The target is a DUF3283 family protein from Vibrio, possibly a single domain of it: MSINLSTLPAKDKNKIELDKQASFLVWKLREAKASPEEITRSADKIQDPDERSMFLESIAKYKRIMGLG

The starting antibody Fv, with heavy and light chains each numbered sequentially: VH: QVQLVQSGAEVKKPGSSVKVSCKASGYGANIPVINWVRQAPGQGLEWMGRIFPLLGFIDYNGKFKGRVTITADKSTSTAYMELSSLRSEDTAVYYCAREGRGGNTILYWGQGTLVTVSS VL: DIVMTQTPLSLPVTPGEPASISCRSSKSLLKTNGKYALYWYLQKPGQSPQLLIYQASNRASGVPDRFSGSGSGTDFTLKISRVEAEDVGVYYCAQTFDLPFTFGGGTKVEIK

Predicted starting complex, target first:
């Protein structure tokens, strides 16, 4: 069963997209394809404080999952 | 069970620095986002910034940029706010306050730390 | 920065009577999730602020039902249906829609 992103409310699509961005960035960090400063730059671009918090929470989650602490 | 305990009152001279601590107990490894808010005597509330302790990411109020340093020590579950180049108008009660999970709700405040700046 | 304007600055009330406090923001506080990033705090004399109302209209845990919040867009109201002696203090509205987070100037509620 798959979720069609085009039918989700805007708030749910944004949360999913932020989670995907966080997962990808953490993967790059693990593979040494990005530096920790990219977390800061990415978070700084997110002007909405709620979305910034969601992104950072996802970063912390994926760091745990991928063994980066 | 969840507590925010701040360091004790301080008296400082102009031009010096102060570092206020805020220990978050009862959270284990999931230390919450900690905000810093100050209140000058008889005045309102002023947000100084916040830290995401697990990542070390900090949002500063630009008004304080250059004078405020917010840090955290994950191993002791303690957040810190340091204010440099103190002036008499920095005399205030400094609060730490935690956010609720998943957002910006400033939910629970520490007891406050009085910093008095006098010559 | 979002400017938060509270009125009145001082609100003397008779116990048992209603009180109403207005908070106006310089920008709409409506988030994409349909909630308002607007909060009310009470600071009783000698105490830390305590949360009363979150997201414009929801009472925080342990807050008596005589407190209610309402409003939309840029205009918000805190109402106390029957003021009690323990309600004395300074009330602050706050926004978390944009950084920096900002507070209203406060409304001092006191018993006459």

All structures and effects on binding described here are computational predictions, not measurements.

With heavy D59E, binding is expected to decrease relative to the starting design. Heavy Asp59, in CDR-H2, forms a salt bridge with target Arg52, whereas the Glu59 variant has no reliable pose. The charge is the same, so the extra methylene may put the carboxylate in the wrong place for this arginine. Asp59 stays.

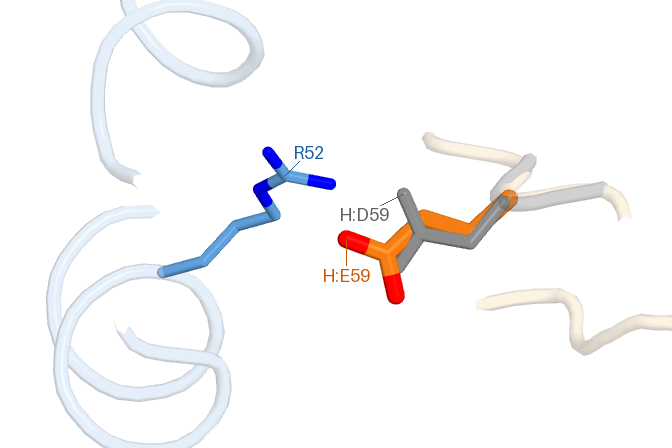
Heavy D59E near target Arg52, with the variant laid onto the earlier pose, the old side chain in gray, the new one in orange and the target in blue. Throughout, dashed lines are the polar contacts of just the one model drawn; the text follows the consensus of the predictions, so the two can differ.

Heavy L55W + F57R is predicted to undermine the interaction. In the starting CDR-H2, Leu55 rests against target Leu56, Ile59 and Ala60, while Phe57 covers target Thr40, Ala43, Asp44, Arg52 and Leu56. The variant cannot be placed with confidence. Tryptophan may be too large for the first patch, and arginine trades an aromatic ring for a positive charge beside target Arg52. Either change could be responsible, and neither is kept.

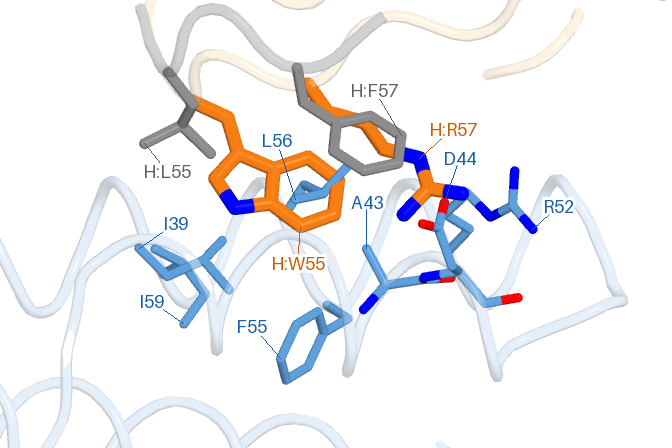
Heavy L55W + F57R laid onto the earlier pose, with target Ile39, Ala43, Asp44, Arg52, Phe55, Leu56 and Ile59.

For heavy D59Q, the computed consequence is a loss in binding. Glutamine is longer than aspartate and uncharged, so it cannot reproduce the salt bridge to target Arg52, and no dependable pose emerges. Together with D59E, this suggests that the position needs a short side chain as well as, presumably, a negative charge. Asp59 is retained.

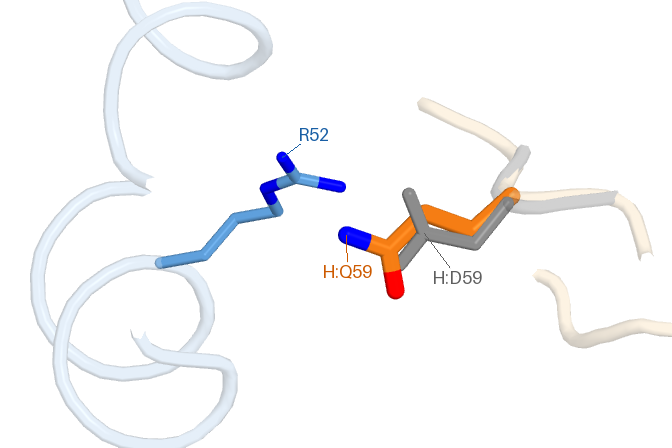
Heavy D59Q laid onto the earlier pose, beside target Arg52.

The predicted verdict on light L99T is that it matters little to binding. Light Leu99, in CDR-L3, lies against target Pro49. The smaller, more polar Thr99 makes no consistent contact with the target, and the antibody adopts a different pose. The similar result therefore does not show that the Pro49 contact is dispensable in the original arrangement. The starting design remains the best design so far.

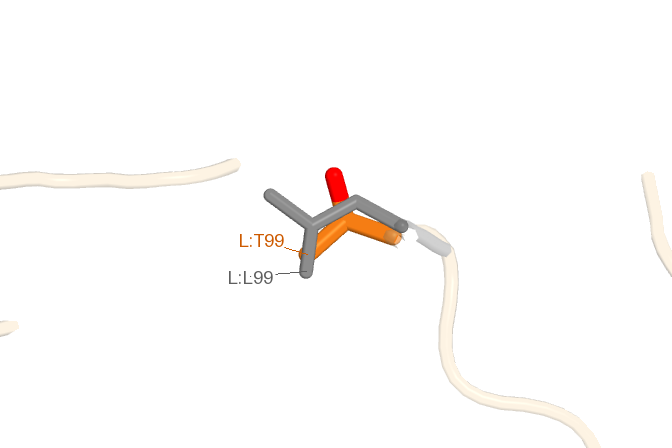
Light L99T, with the old binder laid onto the new pose and no target residue near enough to draw.

The predicted affinity of light A37G + L99I sinks far below that of the best design so far. Light Ala37, in CDR-L1, has no persistent target contact, and Leu99 meets target Pro49. With both changed, the model finds no trustworthy pose. Glycine could loosen the support for CDR-L1, or the branching of isoleucine could disturb CDR-L3, but this variant cannot separate the two. Both changes are dropped.

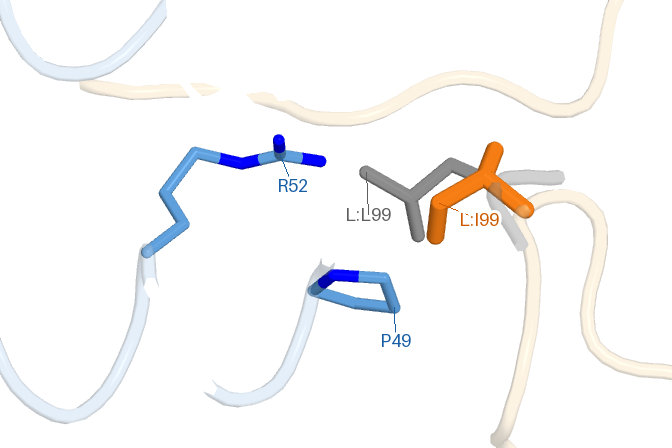
The light L99I change, with target Pro49 and Arg52.

The heavy L55F variant is predicted to bind much worse. Leu55 fits against target Leu56, Ile59 and Ala60, but with phenylalanine the complex has no well-defined pose. Both side chains are hydrophobic, which points to shape: this helical surface probably has too little room for a rigid ring. That reading also fits the earlier variant containing Trp55. Phe55 is discarded.

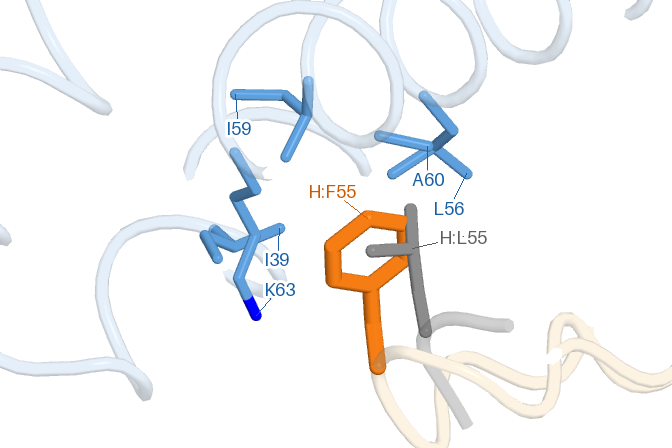
Heavy L55F, with target Ile39, Leu56, Ile59, Ala60 and Lys63.

With heavy G103S, binding is expected to stay level with the best design so far. Gly103, in CDR-H3, only grazes target Asp50, and serine does the same. The loop seems to accept a small side chain here, but the hydroxyl finds no steady target partner. Gly103 stays.

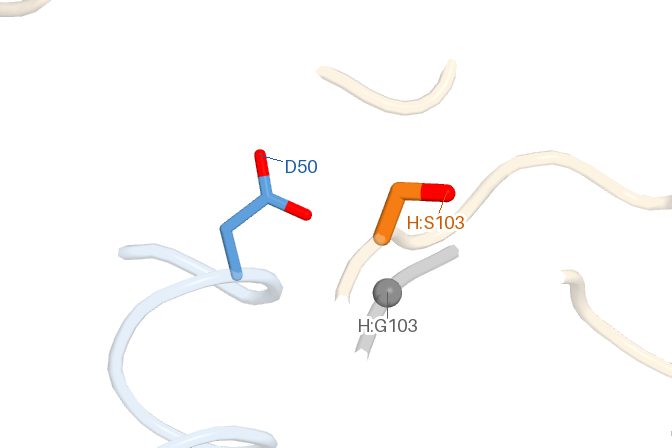
Heavy G103S beside target Asp50.

Light T32I is predicted to undermine the interaction severely. Thr32, in CDR-L1, has no lasting target contact in the starting design, so no lost contact explains why the Ile32 variant lacks a reliable pose. Its neighbors do engage the target: light Lys31 forms a salt bridge with Asp50, and light Asn33 lies against Lys11. A larger, nonpolar side chain may be a poor match for these polar surroundings. Thr32 is retained.

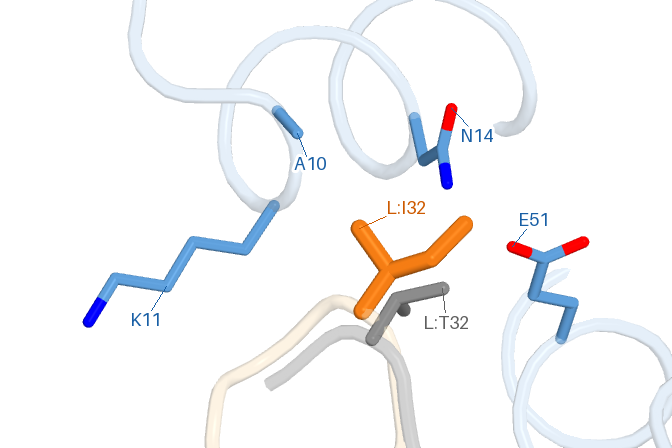
Light T32I, with target Ala10, Lys11, Asn14 and Glu51.

For heavy N104T, the computed consequence is a gain in binding. Asn104, in CDR-H3, sits against target Pro49 and Asp50 and hydrogen-bonds to Asp50 and Ser53. Thr104 keeps the packing and gives up the Ser53 bond, but it now holds Asp50 through a backbone hydrogen bond as well. Elsewhere, heavy Leu54 comes to rest on target Ala60.

Threonine offers a short hydroxyl donor suited to a carboxylate, and its branching may steady the loop. The new Leu54 contact suggests a small adjustment across the interface. N104T is carried forward into the best design so far.

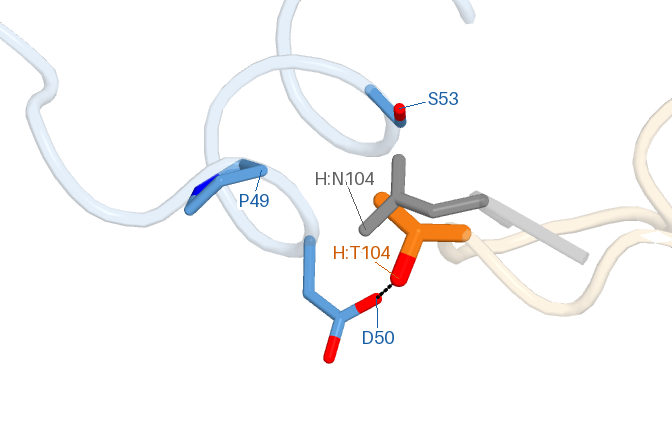
Heavy N104T, with target Pro49, Asp50 and Ser53.

The predicted verdict on heavy L55I is that it benefits binding. Leu55 contacts target Leu56, Ile59 and Ala60, while Ile55 contacts only Ile59 and Ala60, so added contacts do not explain the gain. Isoleucine has the same volume as leucine but branches closer to the backbone, and it may sit more comfortably against the helix. A preference for a compact aliphatic group would also account for the results with aromatic rings here. L55I is kept alongside N104T.

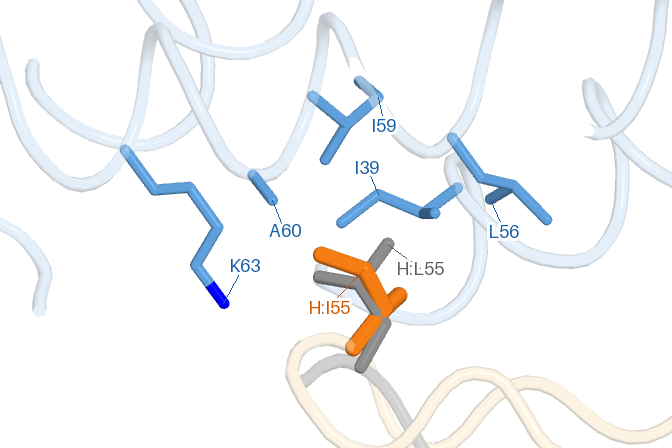
Heavy L55I, with target Ile39, Leu56, Ile59, Ala60 and Lys63.

The predicted affinity of heavy F57Y + light D98R rises above that of the best design so far. Heavy Tyr57 preserves the packing of Phe57 on target Thr40, Ala43, Arg52 and Leu56. At target Asp44, packing gives way to a hydrogen bond, and a hydrogen bond to target Arg52 also appears. A ring bearing a hydroxyl suits a patch that mixes nonpolar and charged groups.

In CDR-L3, light Asp98 only brushes target Pro49, and Arg98 brushes Gln47, Asp48 and Pro49. It forms no salt bridge, although reversing the charge could help near acidic Asp48. Tyrosine makes the more visible difference, but neither change is tested alone, so the gain belongs to the pair. Both are carried forward.

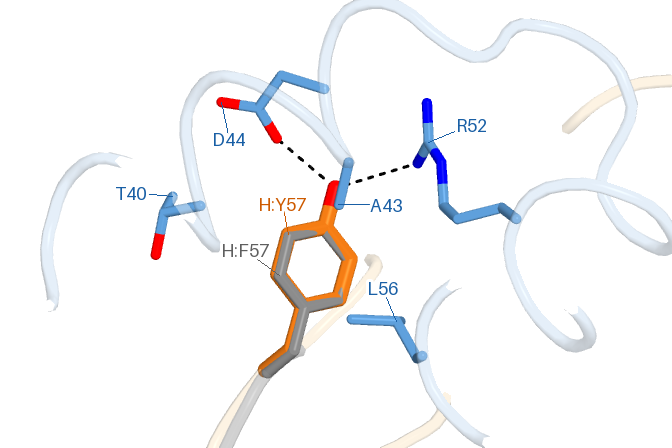
The heavy F57Y change, with target Thr40, Ala43, Asp44, Arg52 and Leu56.

The light T32S variant is predicted to bind about as well as the best design so far. In this background Thr32 hydrogen-bonds to target Asn14, and Ser32 does too. The methyl group thus appears dispensable. Set beside the earlier isoleucine result, this suggests that a small hydroxyl-bearing residue suits the position. Thr32 stays.

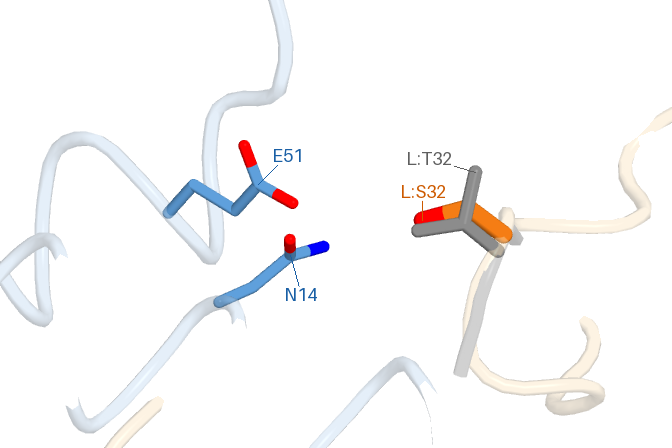
Light T32S, with target Asn14 and Glu51.

With light F97Y + L99I, binding is expected to remain level. Phe97, in CDR-L3, skims target Asp48 and Pro49, and Tyr97 adds only a glancing contact with Gln47. Ile99 lies against Pro49 as Leu99 does. The pair seems to leave this edge of the interface much as it was, and it is not adopted.

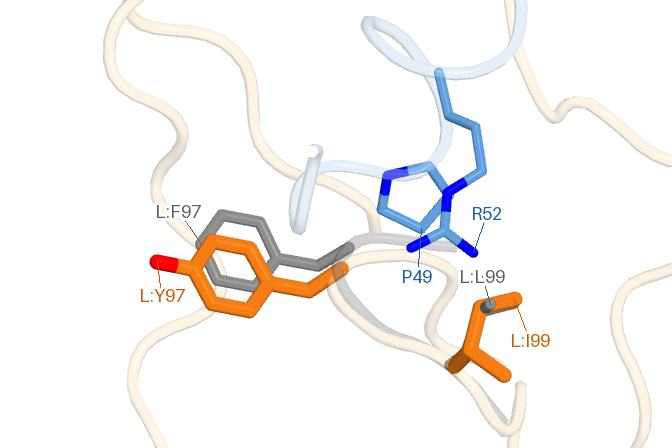
Light L99I + F97Y, with target Pro49 and Arg52.

Light T96F is predicted to leave the strength of the interaction essentially undisturbed. Thr96 and Phe96, in CDR-L3, each make only marginal contact with target Pro49. CDR-H3 does respond: heavy Gly102 loses its backbone hydrogen bond to target Glu57, and heavy Thr104 no longer packs against Pro49. The larger ring may nudge that loop, though the contacts do not explain why these losses cost so little. Thr96 is retained.

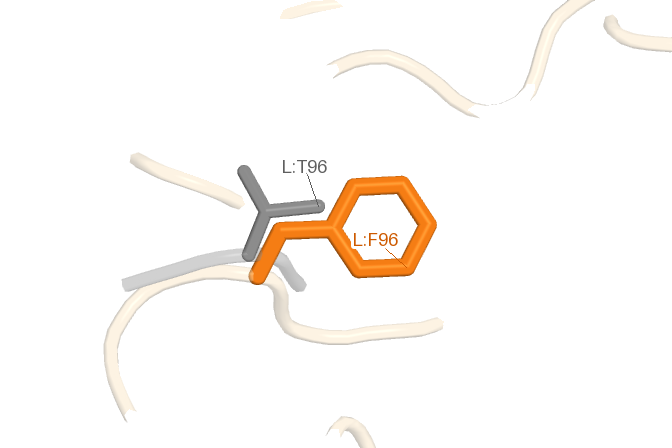
Light T96F, with no target residue near enough to draw.

For light L99I alone, the computed consequence is no real difference in binding. Isoleucine and leucine both cover target Pro49, and either aliphatic shape seems adequate for the proline ring. This makes A37G the likelier cause of the large loss with light A37G + L99I, although that pair was tested in an earlier background. Leu99 stays.

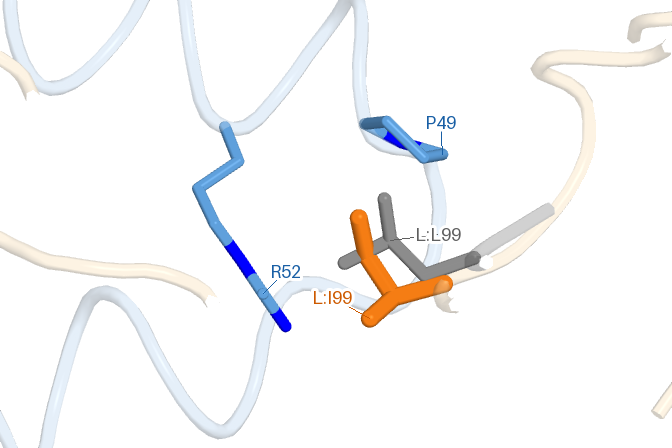
Light L99I, with target Pro49 and Arg52.

The predicted verdict on heavy G28N is that it is inconsequential. Neither Gly28 nor Asn28, in CDR-H1, makes a sustained contact with the target, so the added amide apparently has nothing there to engage. The change is not kept.

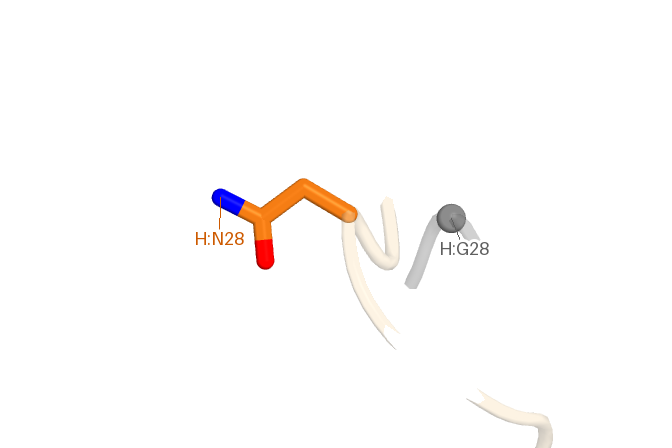
Heavy G28N, with the old binder laid onto the new pose and no target residue near enough to draw.

The predicted affinity of light T32S + F97Y stays level with that of the best design so far. Ser32 maintains the hydrogen bond that Thr32 makes to target Asn14. Tyr97 skims target Asp48 and Pro49 as Phe97 does, and just reaches Gln47. Both changes behave as they did in earlier variants, and neither is adopted.

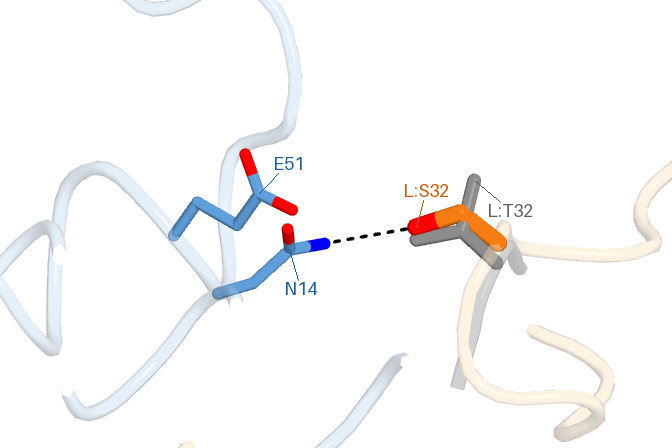
The light T32S change, with target Asn14 and Glu51.

The best design overall carries heavy L55I + F57Y + N104T + light D98R. It is predicted to bind far better than the starting design, and its interface is modelled with confidence.

Its sequence is: VH: QVQLVQSGAEVKKPGSSVKVSCKASGYGANIPVINWVRQAPGQGLEWMGRIFPLIGYIDYNGKFKGRVTITADKSTSTAYMELSSLRSEDTAVYYCAREGRGGTTILYWGQGTLVTVSS VL: DIVMTQTPLSLPVTPGEPASISCRSSKSLLKTNGKYALYWYLQKPGQSPQLLIYQASNRASGVPDRFSGSGSGTDFTLKISRVEAEDVGVYYCAQTFRLPFTFGGGTKVEIK

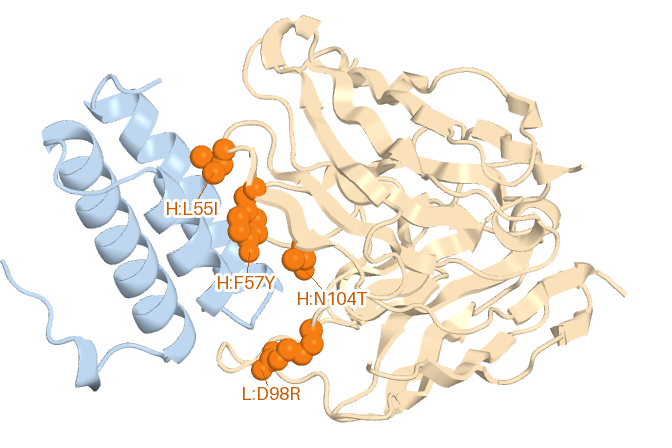
The whole final complex, with the target in pale blue, the binder in pale orange and the side chains that differ from the start as orange spheres.

The predictions favor a binder that grips the helical stretch from target Pro49 to Ala60, with CDR-H2 supplying much of the contact. Heavy Phe52 covers target Ser53 and Leu56, while heavy Leu54 meets Ala60 and heavy Ile55 meets Ile59 and Ala60. Position 55 does best with a compact, branched aliphatic side chain. Heavy position 57 suits an aromatic ring, and tyrosine, adopted together with light Arg98, adds hydrogen bonds to target Asp44 and Arg52. Heavy position 59 favors aspartate for the salt bridge to Arg52.

Around target Asp50, the predictions favor a short hydrogen-bonding side chain, threonine, at heavy 104, with light Lys31 supplying a positive charge. Heavy Arg50 hydrogen-bonds to target Ser53 and the Pro49 backbone, and the heavy Gly102 backbone bonds to target Glu57. Target Pro49 is covered by light Phe101 and by leucine or isoleucine at light 99. At the edge, light Asn33 meets target Lys11, and threonine or serine at light 32 reaches target Asn14.

The predictions argue against aromatic bulk at heavy 55, longer side chains at heavy 59 and a larger nonpolar residue at light 32. Arginine at heavy 57 and glycine at light 37 are also suspect, though each appears only in a pair. The changes tested at heavy 28 and 103 and light 96 and 97, where contact is faint or absent, offer no predicted gain.